Student: The target is a Streptomyces thioesterase: MQKAEELELRLFVFHHSGGSHLMYRDWPSFFPAGWDVRVPDAPGRGPRDGRLPVKNMGALIEYFLNELDDGLTGRFAFFGHSLGGAVAYELTRRLLEAGRTPPVWLGVSARGTLLPDGDGTRRHLLSDAELRRELTAMGGTAPSVLDHQELWDLFAPTIRSDLRISETWRTAPLAAPLQVPLSVFGGTEDHIAPPHRLEGWAAASQRFMGLHLFEGGHFYFQDRLVEVAERIQDDVRCALLLARAPSAVAR

The starting design is an 89-residue minibinder: MIKEMIKKVIKFADDFESPYKSKVRALKDFLDGEGKTEKEEANDLYWAYRYLSEVLRMMRNDDDVDEDEIEKLEELIDEIYKVLKKNPL

Predicted complex (target, then binder):
């Protein structure tokens, strides 16, 4: 049983389209012992989860609000990759709208602008052949899976469902940018969410902490998790300092 | 541990008796291969876990499937999960 003085922070990591917590299983080992790193699954991912996949972002956010309820107290932060970036942002909005404690820091990874027009892509509507080509370029699903008909047939519906949630995501303009510190992460060679598409996030928060680019593609962190985790830790610690004192954040 | 678990999945696929045996056996050619790195094998085992989890969900929704078959597959999936949790990417 952990006491408040032993737990520094709970970090929620939200996975990408078609992902699960197991693709992020090594993340906890790259964070301090006082950090409780959790990677919740979207519904319908586990062998014992009898729930159906949800159909849209609203349903996904309701699911996470209910599933994570007790964990969304005290000091916590959000990091989300791709689809998970949209989830992290929308959860933050919902907590603020409900008058609940927001995360101390919001990290969005490899997900283009969140403003009303969405990302403009419709990969969930592509033919199987086209979708396989797009997924090969994106990464995250091994080519051996994409080239194996039995595995593909089984996974394609879930992949399309997750892509549809991400690609049909729309959000109303905020009356004002978020007060939550926001950092954005991406890969320099990401053709799915290229660096220039990430720049729009600066307008989403009054406490924008920066755009952090790493060498690599859409899954830039897979080969440099030490470096990425250190950046997250630095930003979260800076965000916590801002909350306690009005000192300027060094950039 | 990864390679040993992959061999265990392949043997399970050979021995598994169920209306779903052909779906489970599809993993054999996916997992078979020589010259794979440890990272490639861990990735294969992860996708095998995901695939078997979906097969299990199909089996649970099929009234013609014996509970014994479900339990056997659940046990394998749980073993794979433990191995994956112990072996980071």
């Amino acid at each position: 049983m952990q006491k408040a003085e032993e737990l520094e922070l709970r970090l929620f990591v939200f996975h990408h389209s078609g992902g699960s917590h197991l693709m992020y299983r090594d993340w906890p080992s790259f964070f301090p012992a006082g950090w409780d790193v959790r990677v919740p699954d979207a519904p319908g991912r586990g062998p014992r989860d009898g729930r159906l996949p949800v159909k849209n972002m609203g349903a996904l956010i309701e699911y996470f609000l209910n599933e994570l309820d007790d964990g969304l107290t005290g000091r916590f932060a959000f990091f989300g990759h791709s689809l998970g970036g949209a989830v992290a942002y929308e959860l933050t909005r919902r907590l603020l709208e409900a008058g609940r404690t927001p995360p101390v820091w919001l990290g969005v990874s490899a997900r283009g602008t969140l403003l009303p027009d969405g990302d403009g892509t419709r990969r969930h509507l592509l033919s199987d052949a086209e979708l396989r080509r797009e997924l090969t370029a994106m990464g995250g699903t091994a080519p051996s899976v994409l080239d194996h008909q039995e595995l593909w047939d089984l996974f394609a519906p879930t992949i399309r469902s997750d892509l549809r949630i991400s690609e049909t995501w729309r959000t109303a303009p905020l009356a004002a940018p978020l007060q939550v510190p926001l950092s954005v992460f991406g890969g320099t060679e990401d053709h799915i969410a290229p660096p220039h598409r990430l720049e729009g996030w600066a307008a989403a928060s009054q406490r924008f902490m920066g755009l952090h680019l790493f060498e690599g593609g859409h899954f830039y962190f897979q080969d440099r998790l030490v470096e990425v985790a250190e950046r997250i830790q630095d930003d979260v610690r800076c965000a916590l300092l801002l909350a306690r004192a009005p000192s300027a954040v060094a950039r | 541990m990864i390679k040993e678990m992959i061999k265990k999945v392949i043997k399970f696929a050979d021995d598994f008796e169920s209306p779903y045996k052909s779906k489970v056996r599809a993993l054999k050619d996916f997992l078979d291969g020589e010259g794979k790195t440890e990272k490639e094998e861990a990735n294969d085992l992860y996708w095998a876990y995901r695939y078997l989890s979906e097969v299990l969900r199909m089996m649970r929704n099929d009234d013609d499937v014996d509970e014994d078959e479900i339990e056997k597959l659940e046990e394998l999936i749980d073993e794979i999960y433990k191995v994956l949790k112990k072996n980071p990417l």

How does it sit?

Tutor: The binder's third helix lies across target Leu22, Pro47 and a hydrophobic patch around Leu151, Leu154 and Phe155. Its second helix meets target Val145 and His148, while its fourth helix and tail reach target Arg48 and Arg25. Every structure and outcome here is computed, with nothing measured.

Student: The first candidate is p.Phe30Leu/p.Tyr81Lys. Binder Phe30 nestles against target Ser144, Val145, His148 and Leu151, and Tyr81 touches target Leu22 and hydrogen-bonds to His21. Is predicted binding tighter, looser or the same?

Tutor: Far looser. The model no longer places the binder with confidence, so new contacts can't be read. Losing either aromatic ring could be responsible.

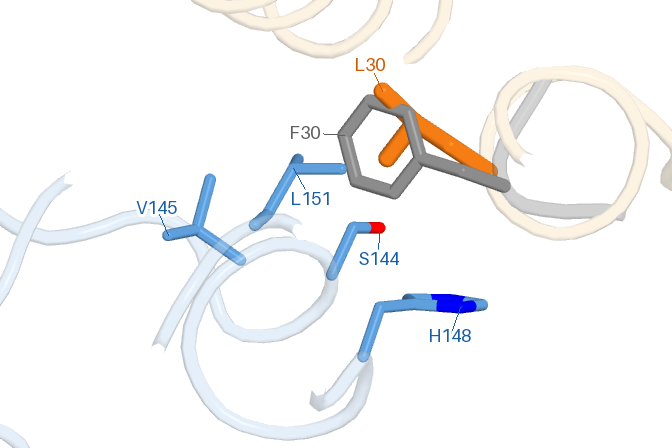
Binder p.Phe30Leu beside target Ser144, Val145, His148 and Leu151, with the old side chain gray, the new one orange and target residues blue. In every panel, a dashed line is a polar contact in that particular model; the text counts only contacts that most of the models share.

Student: In p.Tyr51Trp/p.Met58Ile, Tyr51 starts against target Leu151, Leu154 and Phe155, while Met58 grazes Leu154. What happens to predicted affinity?

Tutor: It falls sharply. Trp51 reaches target Glu150 but loses Phe155, and Ile58 makes no lasting contact. The bigger ring may fit this patch poorly, though the substitutions aren't separated.

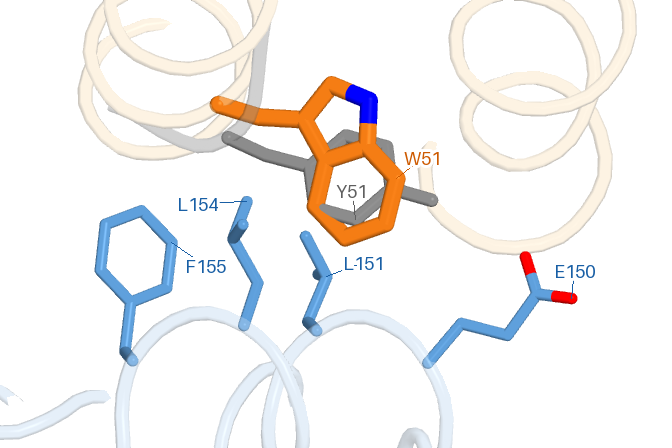
Binder p.Tyr51Trp with target Glu150, Leu151, Leu154 and Phe155.

Student: With p.Asn61Arg, the old residue has no regular partner on the target. Is modelled binding better or worse?

Tutor: Better, and this becomes the current lead. Arg61 finds no regular partner either, so its contacts don't explain the gain. Elsewhere, binder Arg50 no longer sits close to the like-charged target Arg45.

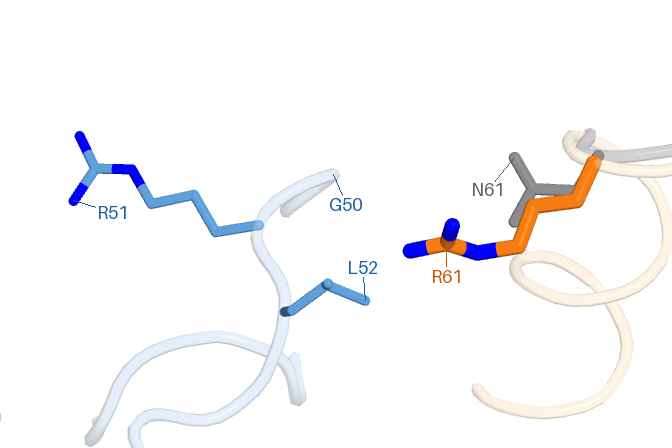
Binder p.Asn61Arg near target Gly50, Arg51 and Leu52.

Student: Glu54 rests on target Leu154, and Leu89 makes a backbone hydrogen bond to target Asp26. True or false: p.Glu54Ile/p.Leu89Gln strengthens predicted binding.

Tutor: True, and both carry forward. Ile54 covers target Leu154 and Phe155, while Gln89 keeps the bond and lies against target Arg25 and Asp26. Binder Arg57 also shifts its bonds toward the backbone of target Arg45 and Gly46. Replacing a charge with hydrocarbon plausibly suits the hydrophobic patch, but neither substitution can take sole credit.

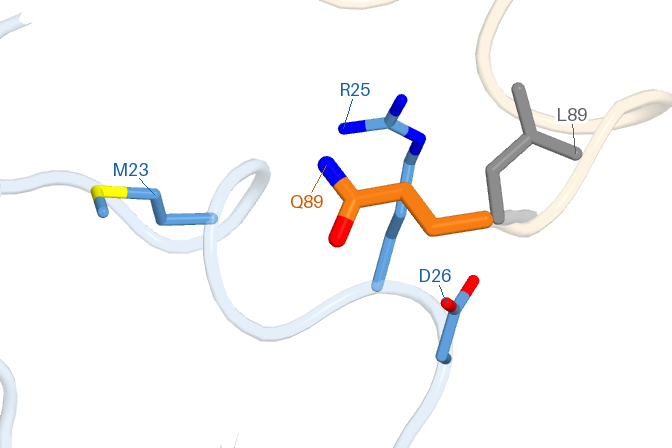
Binder p.Leu89Gln with target Met23, Arg25 and Asp26.

Student: Your verdict on p.Phe30Trp/p.Arg50Glu? Phe30 occupies its site by target Val145. Arg50 touches target Ser20 and Phe155 and bonds to the Gly18 backbone.

Tutor: Predicted binding is about the same, so the current lead stays. Trp30 adds hydrogen bonding to target Ser144, and Glu50 bonds to target Ser20, but binder Ala26 and Asp29 lose their bonds to target His148. Gains and losses may cancel.

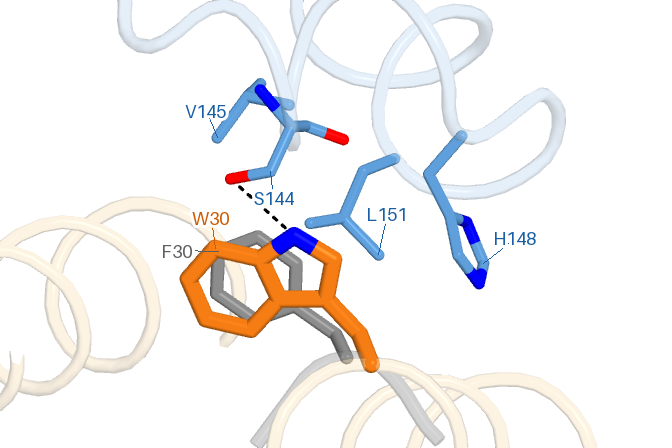
Binder p.Phe30Trp with target Ser144, Val145, His148 and Leu151.

Student: Arg57 bonds to the backbone of target Gly44, Arg45 and Gly46, and Glu74 forms a salt bridge with target Arg48. What does p.Arg57His/p.Glu74Arg do to expected affinity?

Tutor: It lowers it greatly. His57 only touches target Gly50, probably being too short for those backbone bonds, and Arg74 puts a positive charge beside target Arg48. Either could hurt.

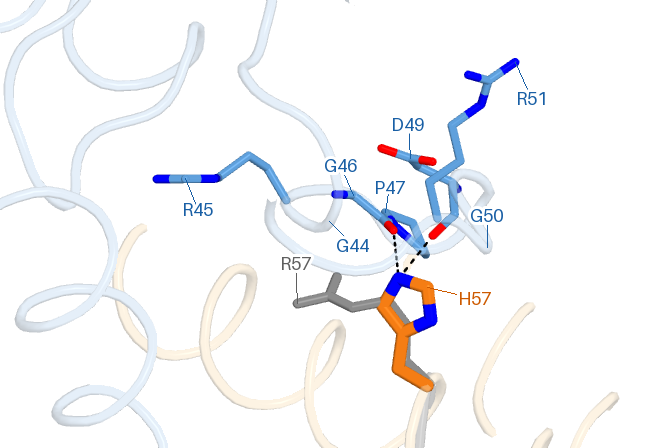
Binder p.Arg57His by the target loop from Gly44 to Arg51.

Student: Asp63, in a binder loop, makes no consistent target contact. Does p.Asp63Pro leave predicted binding better or worse?

Tutor: Neither, and it isn't kept. Pro63 also stays clear of the target, which probably explains the tolerance.

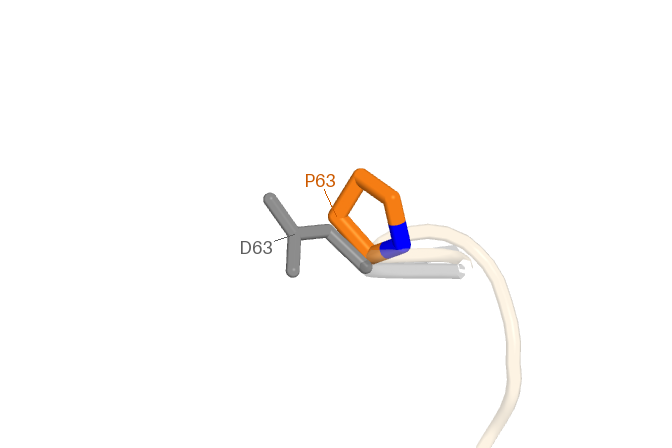
Binder p.Asp63Pro, with no target residue near enough to draw.

Student: Ala26 touches target Glu150 and makes a backbone bond to His148, next to Phe30's site. True or false: p.Ala26Leu/p.Phe30Ser improves modelled binding.

Tutor: False; it is much weaker. Ser30 merely brushes target Ser144. Leu26 touches target His148 and Glu150, but the His148 bonds from binder positions 26 and 29 disappear. Serine likely leaves the ring's space empty, though Leu26 may share the blame.

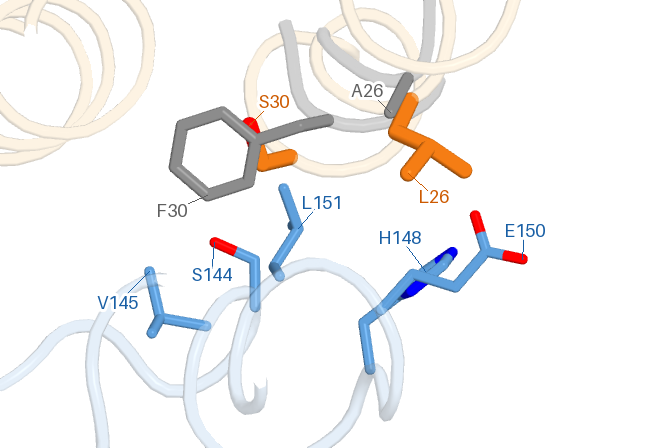
Binder p.Ala26Leu/p.Phe30Ser with target Ser144, Val145, His148, Glu150 and Leu151.

Student: Now p.Phe30Trp alone, replacing the ring that meets target Ser144, Val145, His148 and Leu151. Tighter, looser or the same?

Tutor: Looser, by prediction. Trp30 keeps those neighbours and bonds to Ser144, yet binder Ala26 again loses its bond to target His148. The extra bulk may nudge the helix. Since the earlier pairing came out level, Glu50 seems to have been compensating.

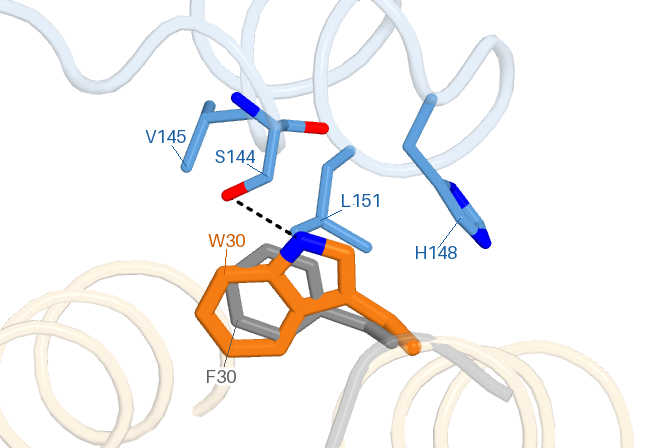
Binder p.Phe30Trp among target Ser144, Val145, His148 and Leu151.

Student: In p.Ala42Leu/p.Arg50Glu, Ala42 starts just within reach of target Arg25, and Arg50 contacts target Gly18, Ser20 and Phe155. How does predicted affinity respond?

Tutor: It rises, and both join the current lead. Leu42 still only skims Arg25. Glu50 bonds to target Ser20 and keeps Phe155, while binder Ser53 gains target Gly46. An acid may suit a site near target Arg45 better than another arginine does. That fits the tryptophan comparison, although Leu42 could contribute.

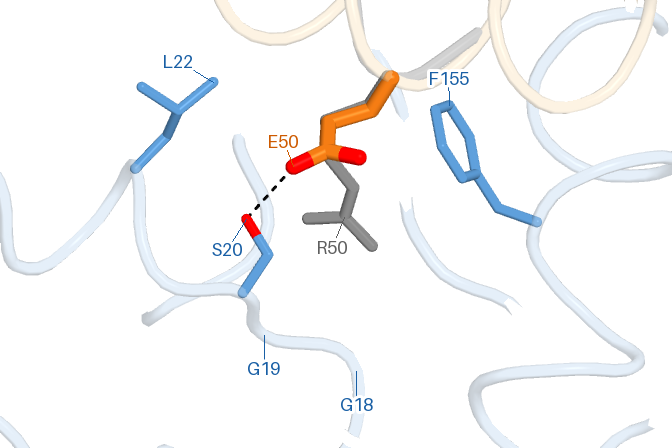
Binder p.Arg50Glu with target Gly18, Ser20, Leu22 and Phe155.

Student: Ser53 sits against target Gly46 and Pro47, and Arg61 now grazes target Gly50 and Leu52. Is modelled binding better or worse with p.Ser53His/p.Arg61Glu?

Tutor: Far worse. His53 retains only Pro47, and Glu61 has no stable contact. Binder Leu56 loses target Pro47, and Arg57 loses target Arg45 and Gly46. Histidine may crowd this loop, but the candidate also removes the favorable Arg61.

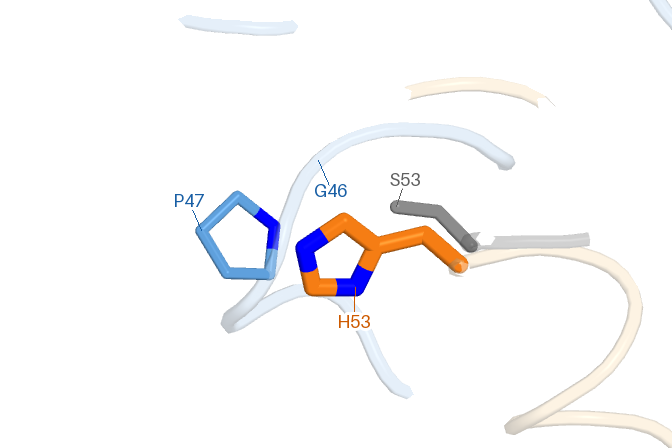
Binder p.Ser53His with target Gly46 and Pro47.

Student: Phe30 still adjoins target Val145 and His148, and Tyr81 meets target His21 and Leu22. True or false: p.Phe30Tyr/p.Tyr81Glu tightens predicted binding.

Tutor: False; it weakens greatly. Tyr30 keeps the old contacts and bonds to target Ser144, whereas Glu81 abandons His21 and Leu22 and scarcely reaches target Arg48. That points toward position 81, without clearing Tyr30.

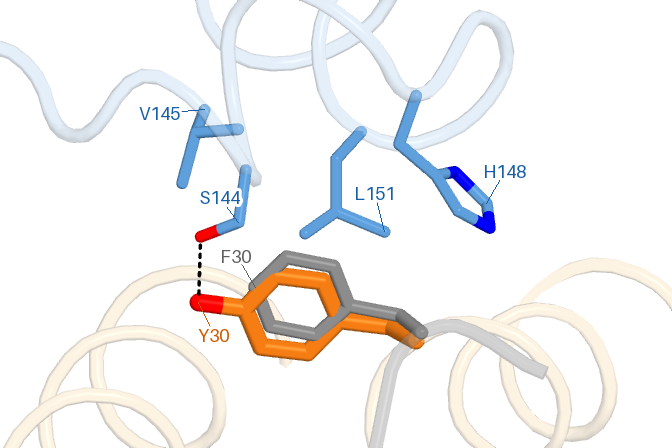
Binder p.Phe30Tyr with target Ser144, Val145, His148 and Leu151.

Student: Leu56 leans on target Pro47. What is the verdict on p.Leu56Ala?

Tutor: About the same predicted binding, so Leu56 stays. Ala56 still touches Pro47, although binder Arg60 loses its bond there. A small nonpolar group appears sufficient.

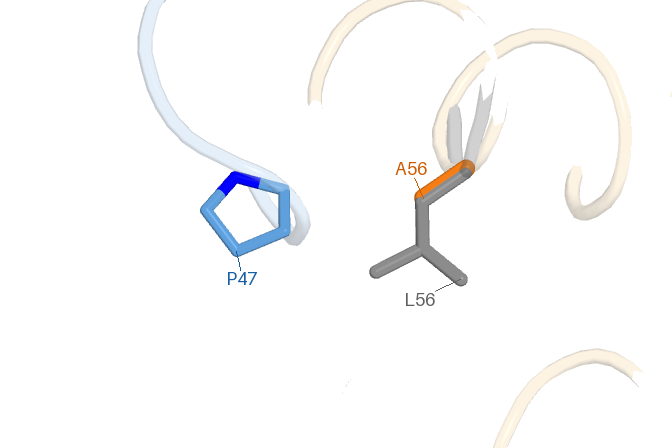
Binder p.Leu56Ala with target Pro47.

Student: Arg60 hydrogen-bonds to the backbone of target Pro47. What does p.Arg60Asn do to computed affinity?

Tutor: Nothing meaningful, and it isn't adopted. Asn60 hardly reaches Pro47, so that bond seems dispensable, as the previous candidate also suggests.

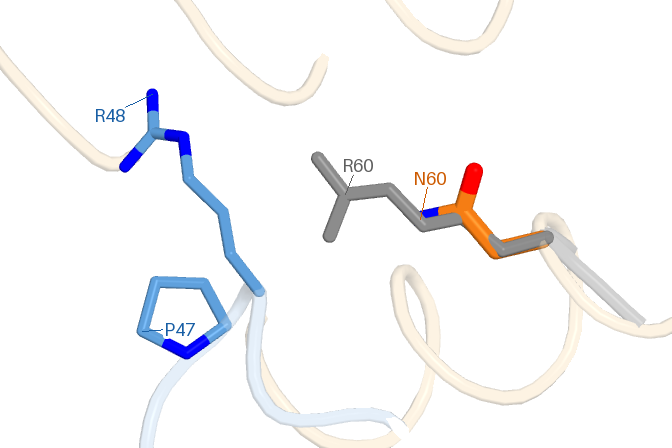
Binder p.Arg60Asn near target Pro47 and Arg48.

Student: Lys39 forms a salt bridge with target Asp223, while Leu84 lies against target Arg25 and bonds to it through its backbone. Better or worse with p.Lys39Arg/p.Leu84Gln?

Tutor: Predicted binding is worse. Arg39 loses the bridge despite keeping the charge, and Gln84 bonds to Arg25 without the snug packing. Either loss might account for it.

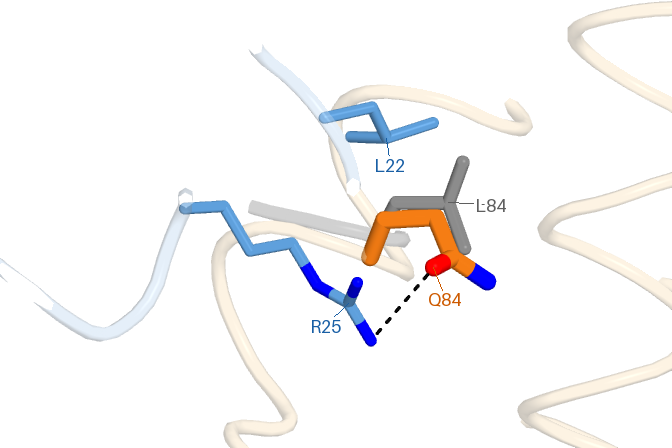
Binder p.Leu84Gln with target Leu22 and Arg25.

Student: Leu42 skims target Arg25, and Leu56 rests on target Pro47. True or false: p.Leu42Ile/p.Leu56Lys strengthens expected binding.

Tutor: False; it gets weaker, and the current lead stands. Ile42 remains peripheral. Lys56 touches Pro47 and bonds to its backbone, but binder Glu74 loses its packing against target Arg48. A positive charge near Arg48 may be unwelcome, or the branched isoleucine may suit the helix less.

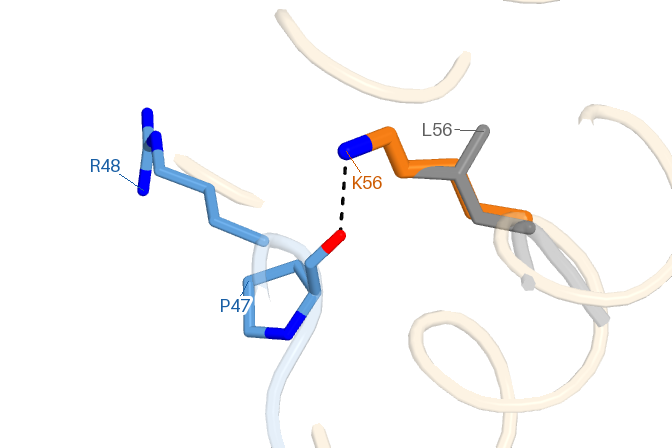
Binder p.Leu56Lys with target Pro47 and Arg48.

Student: Which design comes out best overall?

Tutor: The one carrying p.Ala42Leu/p.Arg50Glu/p.Glu54Ile/p.Asn61Arg/p.Leu89Gln. It is predicted to bind far better than the start, with a confidently modelled interface.

Its sequence is: MIKEMIKKVIKFADDFESPYKSKVRALKDFLDGEGKTEKEELNDLYWAYEYLSIVLRMMRRDDDVDEDEIEKLEELIDEIYKVLKKNPQ

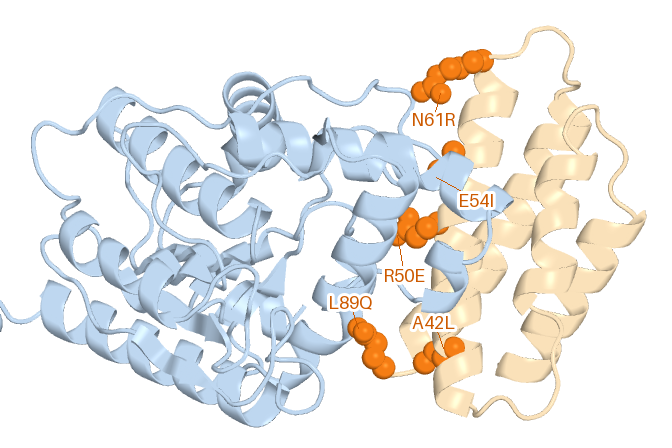
The final complex, with the target pale blue, the binder pale orange and side chains that differ from the start as orange spheres.

Student: So what does this target want from a binder?

Tutor: The predictions favor a hydrophobic centre, with binder Trp47, Tyr51 and Ile54 over the patch around target Phe155, and Phe30 against target Val145, His148 and Leu151. Along the target loop from Gly44 to Arg48, they favor a small residue at binder position 53, a long backbone-bonding Arg57, and acids at 74 and 78 facing target Arg48.

They also favor binder Glu50 by target Ser20, Tyr81 by target His21 and Leu22, Lys39 opposite target Asp223, and Leu84 and Gln89 by target Arg25. Arg61 helps for unclear reasons, while binder positions 60 and 63 look tolerant, and 56 accepts alanine.

They argue against tryptophan at 30 and, less certainly because those substitutions come in pairs, against shrinking that ring, adding bulk at 51 or 53, charging position 81, or placing new positive charges near target Arg48. An added hydrogen bond seems a poor trade when it disturbs the surrounding fit.